# Designing a minibinder against a Myxococcia SRPBCC family protein

The target is an SRPBCC family protein from Myxococcia.

Target sequence: MAWFEGTHSESRQLDVDPTTAREHFADLDTIVAATKGVASAEIDGRTIHFVLEEEDHGVVKFQGDFHCTYTLEGDTLRWATREGNLQQSGEARFTPAGDGVTLDYTETVKVELGVPAMMAPMLKPVLAAVLAKEVKEYLGRMVTRLEQAPT

Starting binder sequence: MSEEEKKEYEKEIEEAKKTFEFYLKLLGEALKDDENEKAVSDFAEQMVKFLEKYPEVAKYFYEVLEEYKEKGLLPPPVAERLMEAVKKFIR

Computed backbone of the complex, before any changes:
Amino acid sequence: MAWFEGTHSESRQLDVDPTTAREHFADLDTIVAATKGVASAEIDGRTIHFVLEEEDHGVVKFQGDFHCTYTLEGDTLRWATREGNLQQSGEARFTPAGDGVTLDYTETVKVELGVPAMMAPMLKPVLAAVLAKEVKEYLGRMVTRLEQAPT
Amino acid sequence: MSEEEKKEYEKEIEEAKKTFEFYLKLLGEALKDDENEKAVSDFAEQMVKFLEKYPEVAKYFYEVLEEYKEKGLLPPPVAERLMEAVKKFIR
């Protein structure tokens, strides 16, 4: 078993007020709706228990099962996994900019996979790219939903 | 080398071949619509280090890279760059 990780960070200008943006990104139902590959999700307070669809690639099998807690403190949303075989953590900072907001977003995702030990080093750069792209795509879905929401 | 050791080695080599195919599929998916020079460079480096230890799979790796290029599963410049790196381990 080995841990693999990827990180995505970006800064983006959004044409919505800071309060609307913060509430959108912190809304747990919205977070679930924007997450790809969810088999089930249960919300308890500010924690989501995710169970993802199983991925079976022959040489590798993975099914994410983890608890993630989301905390909004002032202008910053932070999240971290409490436990599970997928660990995610990140922050979204919302800084007022004119009538809109600047979003500074970063997230790191870690997964534990059973791969052949002699092949594990070759997977690291691949999975780093895959995980970073999945974070970027999640952020894209969140922004698209925000921009399409009625004001 | 015992017959048991030889059979175990052959199983590991066959597993590495299948694993390479899977890794290459993931790399191709990660590169779709996005450039990622660091991922390609780091993958190439690790692939070369692996082939320094196991040159007998180099011809197979080359064939998989060529197939993925032809099928559009990797960007052609990326596939050609990786194939050139593998070629150094083939006579």
């Amino acid at each position: 078993m080995a841990w693999f990780e990827g990180t995505h960070s970006e800064s983006r200008q959004l044409d919505v007020d800071p309060t609307t943006a913060r509430e959108h990104f912190a809304d747990l139902d919205t977070i679930v709706a924007a997450t790809k590959g969810v088999a089930s999700a249960e919300i308890d307070g500010r924690t989501i228990h995710f169970v993802l669809e199983e991925e079976d690639h022959g040489v590798v099998k993975f099914q994410g099962d983890f608890h993630c807690t989301y905390t909004l403190e002032g202008d910053t949303l932070r999240w971290a996994t409490r436990e599970g075989n997928l660990q995610q953590s990140g922050e979204a900072r919302f800084t007022p900019a004119g009538d809109g907001v600047t979003l500074d977003y970063t997230e790191t995702v870690k997964v534990e996979l059973g791969v052949p030990a002699m092949m594990a080093p070759m997977l690291k750069p691949v999975l780093a790219a895959v995980l970073a792209k999945e974070v970027k795509e999640y952020l894209g879905r969140m922004v698209t939903r925000l921009e399409q929401a009625p004001t | 080398m015992s017959e048991e050791e030889k059979k175990e080695y052959e199983k590991e080599i066959e597993e590495a071949k299948k694993t390479f195919e899977f890794y290459l599929k993931l790399l191709g998916e990660a590169l779709k619509d996005d450039e990622n020079e660091k991922a390609v460079s780091d993958f190439a480096e690790q692939m070369v280090k692996f082939l320094e230890k196991y040159p007998e799979v180099a011809k197979y790796f080359y064939e998989v890279l060529e197939e993925y290029k032809e099928k559009g599963l990797l960007p052609p410049p990326v596939a050609e760059r990786l194939m050139e790196a593998v070629k150094k381990f083939i006579r």

Nothing here was measured at the bench: all structures and all effects on binding are a model's predictions.

## Along the binder's first helix

Q: What happens when I13V and F20T shrink two side chains in the binder's first helix?

A: Predicted affinity decreases, and the starting design remains the parent sequence. Ile13 only grazes target Met118, while Phe20 rests against target Met122; neither replacement holds a steady contact. Binder Ala16 also loses target Met119, and binder Asp34 loses its salt bridge to target Lys133. Removing an aromatic ring from beside a methionine is a plausible cause, though the two changes are not separated.

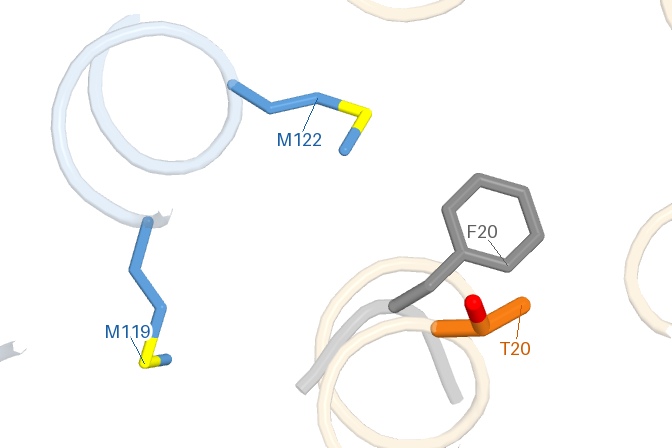
F20T beside target Met119 and Met122, with the old side chain in gray, the new one in orange and target residues in blue. Dashes in these pictures mark polar contacts in a single prediction; a bond that most other predictions lack is treated as absent in the text.

Q: How does the same helix respond to A16V with E29D?

A: The modelled interaction is about as strong as before, so neither change is kept. Val16 adds target Met118 to alanine's contact with target Met119. Asp29 preserves the hydrogen bond to target Lys133, which involves the binder's backbone. Meanwhile binder Tyr23 trades target Met119 and Met122 for Val115, Val126 and Leu127, so gains and losses may cancel.

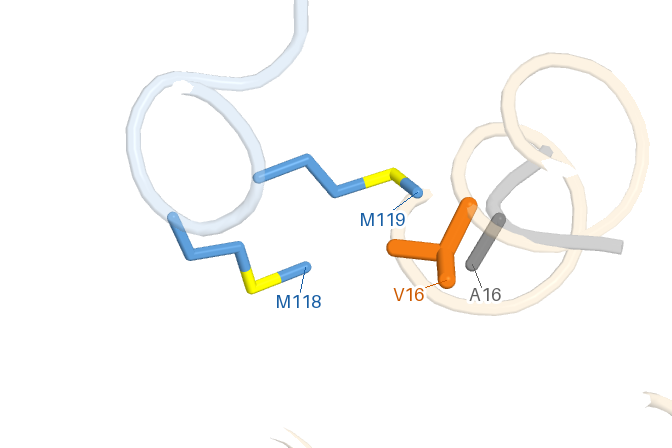
A16V with target Met118 and Met119.

Q: What does K18L do by replacing a first-helix charge with a hydrophobic side chain?

A: Predicted affinity is essentially unchanged, and the parent sequence stands. Leu18 settles against target Val59, which lysine only brushes. The two nonpolar side chains are chemically compatible, but this contact with a target loop apparently adds little.

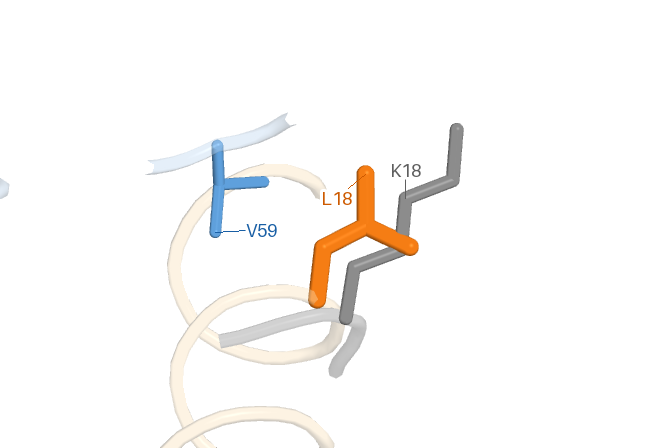
K18L next to target Val59.

Q: Suppose the first helix takes E15I and F20M together. What follows?

A: The calculation disfavors the pair, and it is dropped. Ile15 meets target Pro116 more fully than glutamate does, and Met20 keeps phenylalanine's contact with target Met122, so the local contacts do not explain the result. Farther away, the salt bridge from binder Asp34 to target Lys133 disappears again, which may contribute.

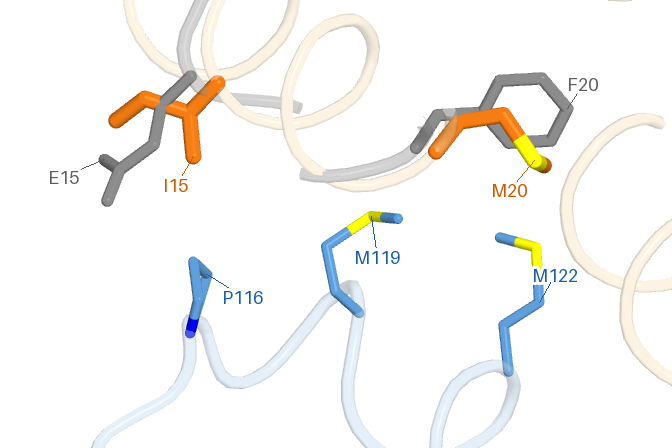
E15I and F20M with target Pro116, Met119 and Met122.

## Facing the target's helical stretch

Q: What comes of L26I in the binder's first helix and A39V in its second?

A: This variant is expected to be a weaker binder and is set aside. Ile26 keeps target Val126 and adds Leu123; Val39 also reaches target Val126, where alanine only skims Pro125 and Ala129. However, binder Ala30 loses target Ala129 and Val130. Target Lys133 loses its hydrogen bond to the backbone of binder Lys32, though it gains a salt bridge with binder Asp33. The new side chains, both branched close to the backbone, may shift how the helices sit.

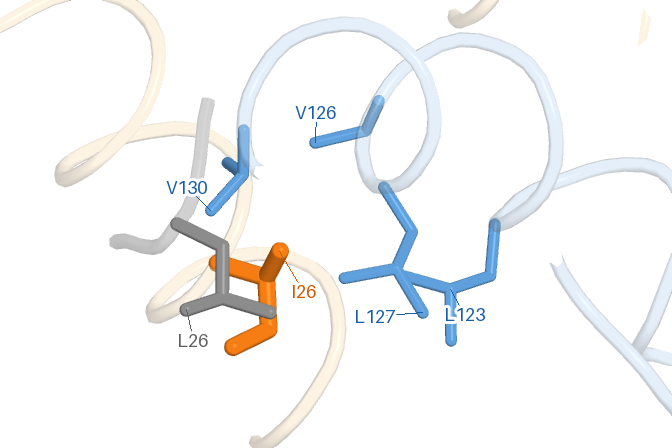
L26I among target Leu123, Val126, Leu127 and Val130.

Q: How about D42E in the second helix, with Y54H in the following loop?

A: Predicted affinity increases, and this variant becomes the parent sequence. Glu42 lies against target Pro125 as aspartate does, offering the same charge on a longer chain. His54 makes only glancing contact with target Met118, which tyrosine meets more fully. These contacts do not explain the gain, and neither change can take the credit alone.

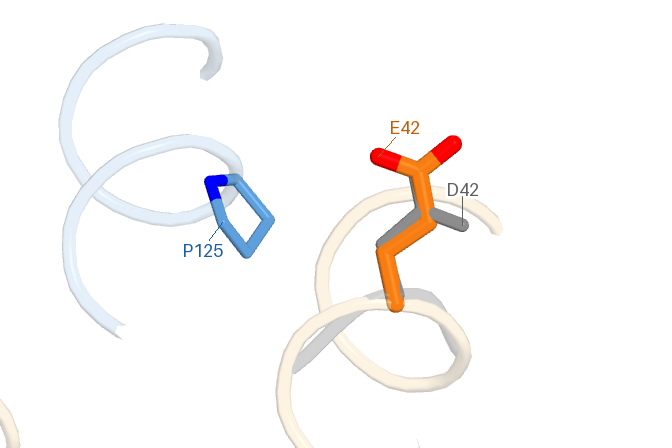
D42E beside target Pro125.

Q: What if F43R and F50E put charges in place of two second-helix rings?

A: The modelled interaction gets much weaker, so both phenylalanines stay. Arg43 retains target Val126 but loses Met122. Glu50 gives up target Met118 and Met119, touching Pro121 and Met122. Among other shifts, binder Phe22 loses target Val59. Charged groups are costly to remove from water, and this nonpolar patch probably offers them little compensation.

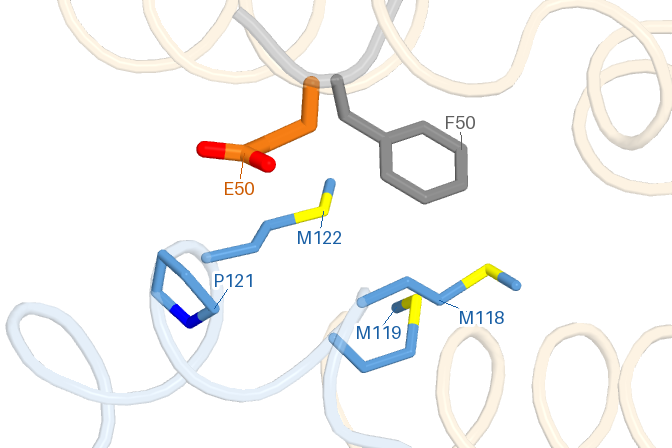
F50E with target Met118, Met119, Pro121 and Met122.

Q: Back in the first helix, what is the effect of L26F alone?

A: It is expected to hurt binding, and leucine is retained. Leu26 sits against target Val126, whereas Phe26 contacts His57 in a target loop instead. The larger, flat ring seems to fit the space beside the target helix less well than leucine.

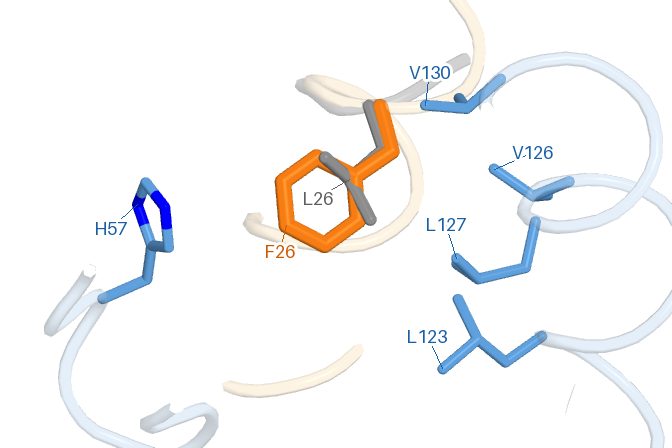
L26F with target His57, Leu123, Val126, Leu127 and Val130.

Q: How does F20M fare when its first-helix companion is E12L?

A: The calculation finds little difference from the parent sequence, which stays. Leu12 leans on target Met118, which glutamate scarcely reaches, and Met20 still meets target Met122. Binder Lys18 gains target Val59, while binder Leu26 loses target Val126. Methionine is therefore tolerable at position 20 in this pairing, although Leu12 could be masking a cost.

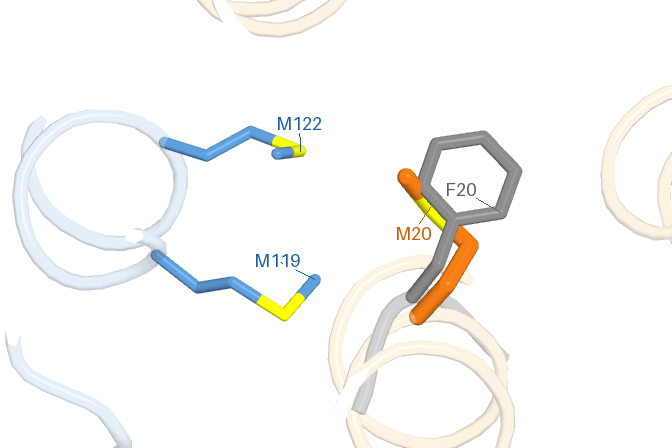
F20M near target Met119 and Met122.

Q: What does a lysine in the second helix, A44K, do?

A: Predicted binding stays about level, and the change is not adopted. Neither alanine nor lysine makes a lasting target contact here. Although position 44 is next to binder Phe43, successive helical residues point in different directions, so this charge probably stays clear of the nonpolar interface.

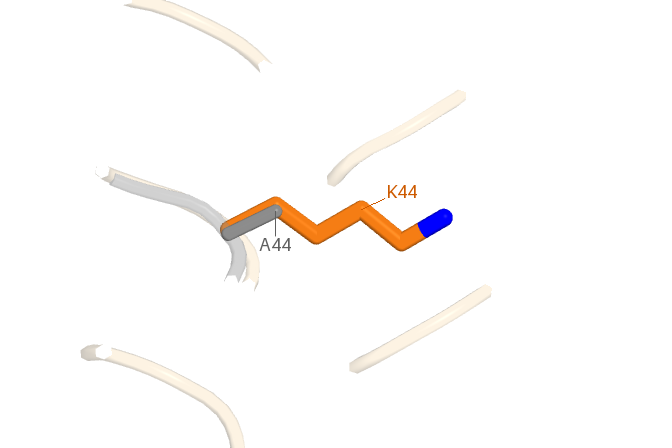
A44K, with no target residue near enough to be drawn.

Q: And F50I, which swaps a second-helix ring for a smaller hydrophobic side chain?

A: Predicted affinity decreases, so Phe50 remains. Isoleucine keeps target Met119 and Met122 but no longer reaches Met118. Because this change stands alone, it suggests that being hydrophobic is not enough at position 50: the breadth of the ring appears useful for spanning the methionine cluster.

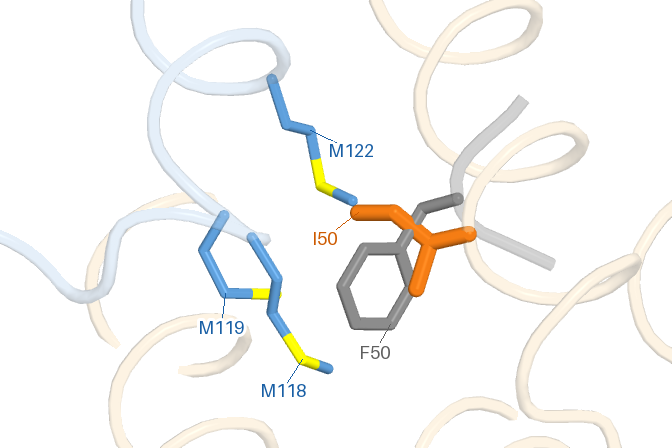
F50I beside target Met118, Met119 and Met122.

## Across both binder helices and their connecting loop

Q: What results when L26F is joined by E29S, near the end of the first helix?

A: The pair is disfavored by the calculation and discarded. Phe26 only skims target His57, Val126 and Val130, while Ser29 preserves the backbone hydrogen bond to target Lys133. Binder Ala16 and Thr19 gain contacts, but binder Tyr23 loses both its packing and its hydrogen bond with target Met119. The result agrees with L26F alone, so the serine need not be responsible.

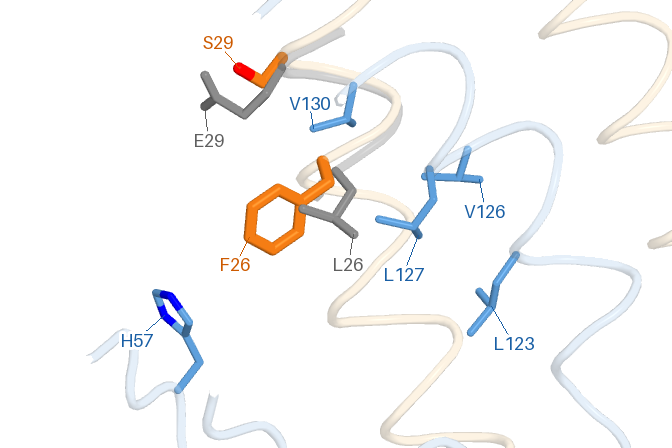
L26F and E29S with target His57, Leu123, Val126, Leu127 and Val130.

Q: What about two new leucines, K32L in the connecting loop and Q46L in the second helix?

A: The variant is expected to bind about as well as the parent sequence and is not carried forward. Leu32 keeps the backbone hydrogen bond to target Lys133. Leu46 adds target Pro125 to glutamine's contacts with Pro121 and Met122. Glutamine may already cover the useful part of this surface.

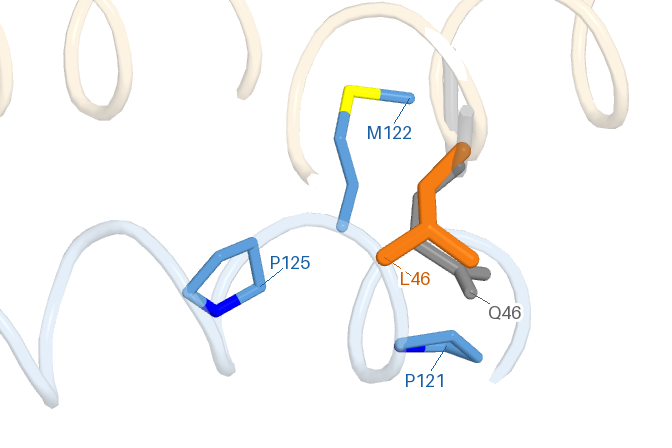
Q46L with target Pro121, Met122 and Pro125.

Q: What happens if each helix gives up a phenylalanine, through F22H and F43V?

A: Predicted affinity hardly moves, and the parent sequence is kept. Phe22 covers target His57, Val59 and Val60; His22 keeps only target His57 but forms a hydrogen bond with it. Val43 holds target Val126 and exchanges Met122 for Pro125. Contacts also shift along the first helix, with binder Tyr23 leaving target Met119. The new interactions may offset the lost ones, and valine keeps position 43 nonpolar.

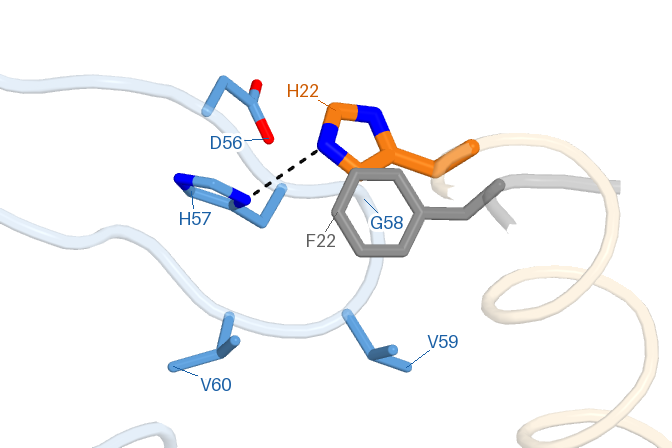
F22H alongside target Asp56, His57, Gly58, Val59 and Val60.

## Around the target's Val115 to Met119 segment

Q: How do E12V and Y23W, both in the binder's first helix, turn out?

A: The modelled interaction gets weaker, and neither change is kept. Val12 makes fuller contact with target Met118 than glutamate does. Trp23 retains tyrosine's contacts with target Met119, Met122 and Leu123, including the hydrogen bond to the Met119 backbone, and adds target Val60 and Val115. The contacts do not account for the decline; touching more of the target need not mean fitting it better.

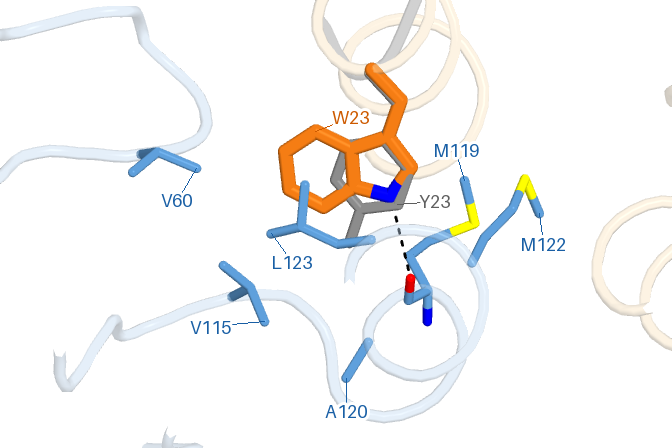
Y23W among target Val60, Val115, Met119, Met122 and Leu123.

Q: What does T19H do by placing a ring partway along the first helix?

A: The calculation favors it, and His19 joins the parent sequence. Threonine rests only on target Met119, whereas histidine also reaches target Val59, Val115 and Pro116. Its ring probably fills space between the two target loops and the helix. Binder Tyr23 loses its hydrogen bond to the backbone of target Met119, which suggests that this bond is dispensable.

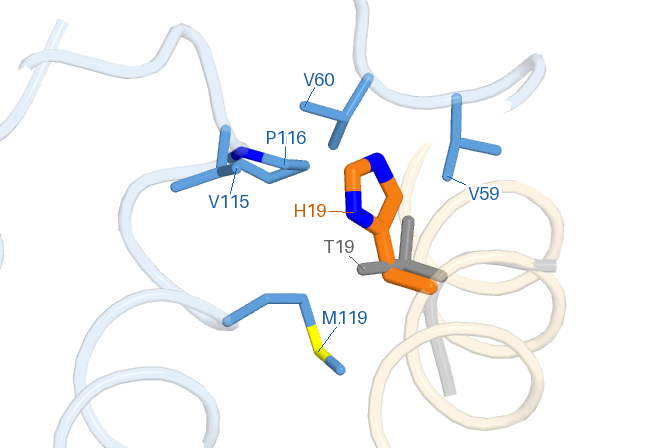
T19H with target Val59, Val60, Val115, Pro116 and Met119.

Q: One helical turn earlier, what follows from E15V?

A: Computed binding is much the same, so Glu15 stays. In the parent sequence, glutamate lies against target Pro116, which the shorter valine hardly reaches. This contact seems to contribute little.

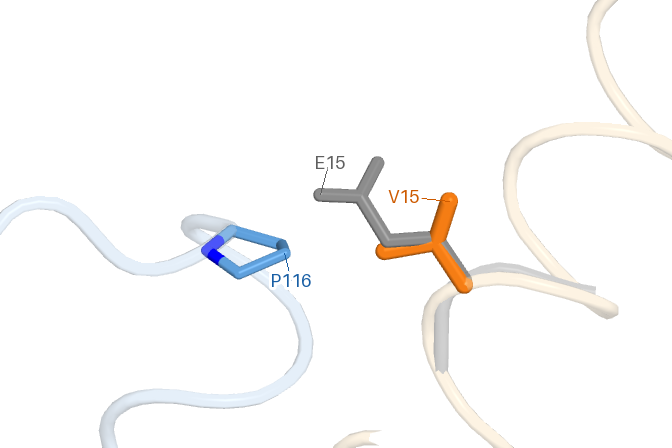
E15V next to target Pro116.

Q: What is the effect of I13M, a longer and more flexible side chain in the same helix?

A: It is expected to make little difference and is not adopted. Met13 settles onto target Met118, which isoleucine only grazes. Binder His54, which rests on that methionine in the current parent sequence, loses its contact, so one partner may simply replace another.

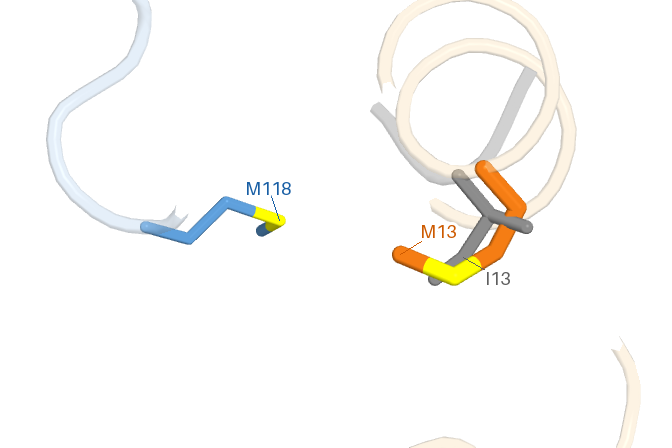
I13M beside target Met118.

## The whole interface

The best design overall carries T19H, D42E and Y54H. It is expected to be a stronger binder than the starting design, and its interface is predicted with confidence.

Final binder sequence: MSEEEKKEYEKEIEEAKKHFEFYLKLLGEALKDDENEKAVSEFAEQMVKFLEKHPEVAKYFYEVLEEYKEKGLLPPPVAERLMEAVKKFIR

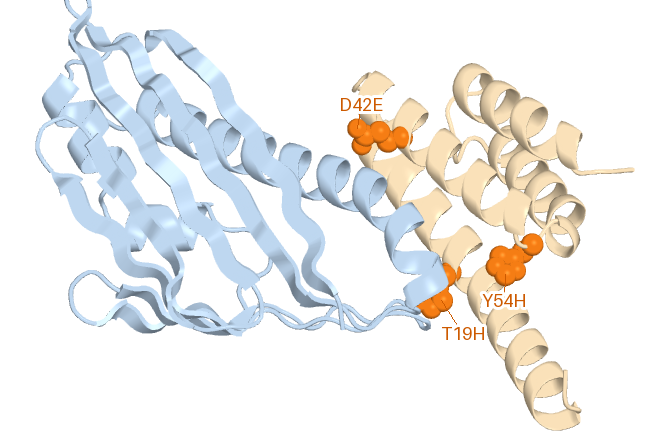
The final complex, with the target in pale blue, the binder in pale orange and side chains that differ from the start as orange spheres.

The predictions favor a largely nonpolar face against target Met118, Met119, Met122, Leu123 and Val126, supplied by binder Phe20, Tyr23, Leu26, Leu27, Phe43 and Phe50. Single changes give the clearest preferences: phenylalanine over isoleucine at position 50, leucine over phenylalanine at 26, and histidine over threonine at 19, where the ring reaches two target loops. Binder Glu42 and His54 are favored as a pair.

At the polar edge, binder Asp34 offers a negative charge to target Lys133 and Lys136. Binder positions 29 and 32 bond to target Lys133 through their backbones and accept other side chains. Methionine at 20, histidine at 22 and valine at 43 are tolerated in particular combinations.

The predictions argue most strongly against placing charges at binder positions 43 and 50 together. They also disfavor the variants containing Thr20, Ile26 or Trp23, although each comes with a second change. Extra hydrophobic contact from positions 13, 16, 18 or 46 brings no clear predicted gain, so the target appears to reward side chains that match its shape more than added nonpolar surface.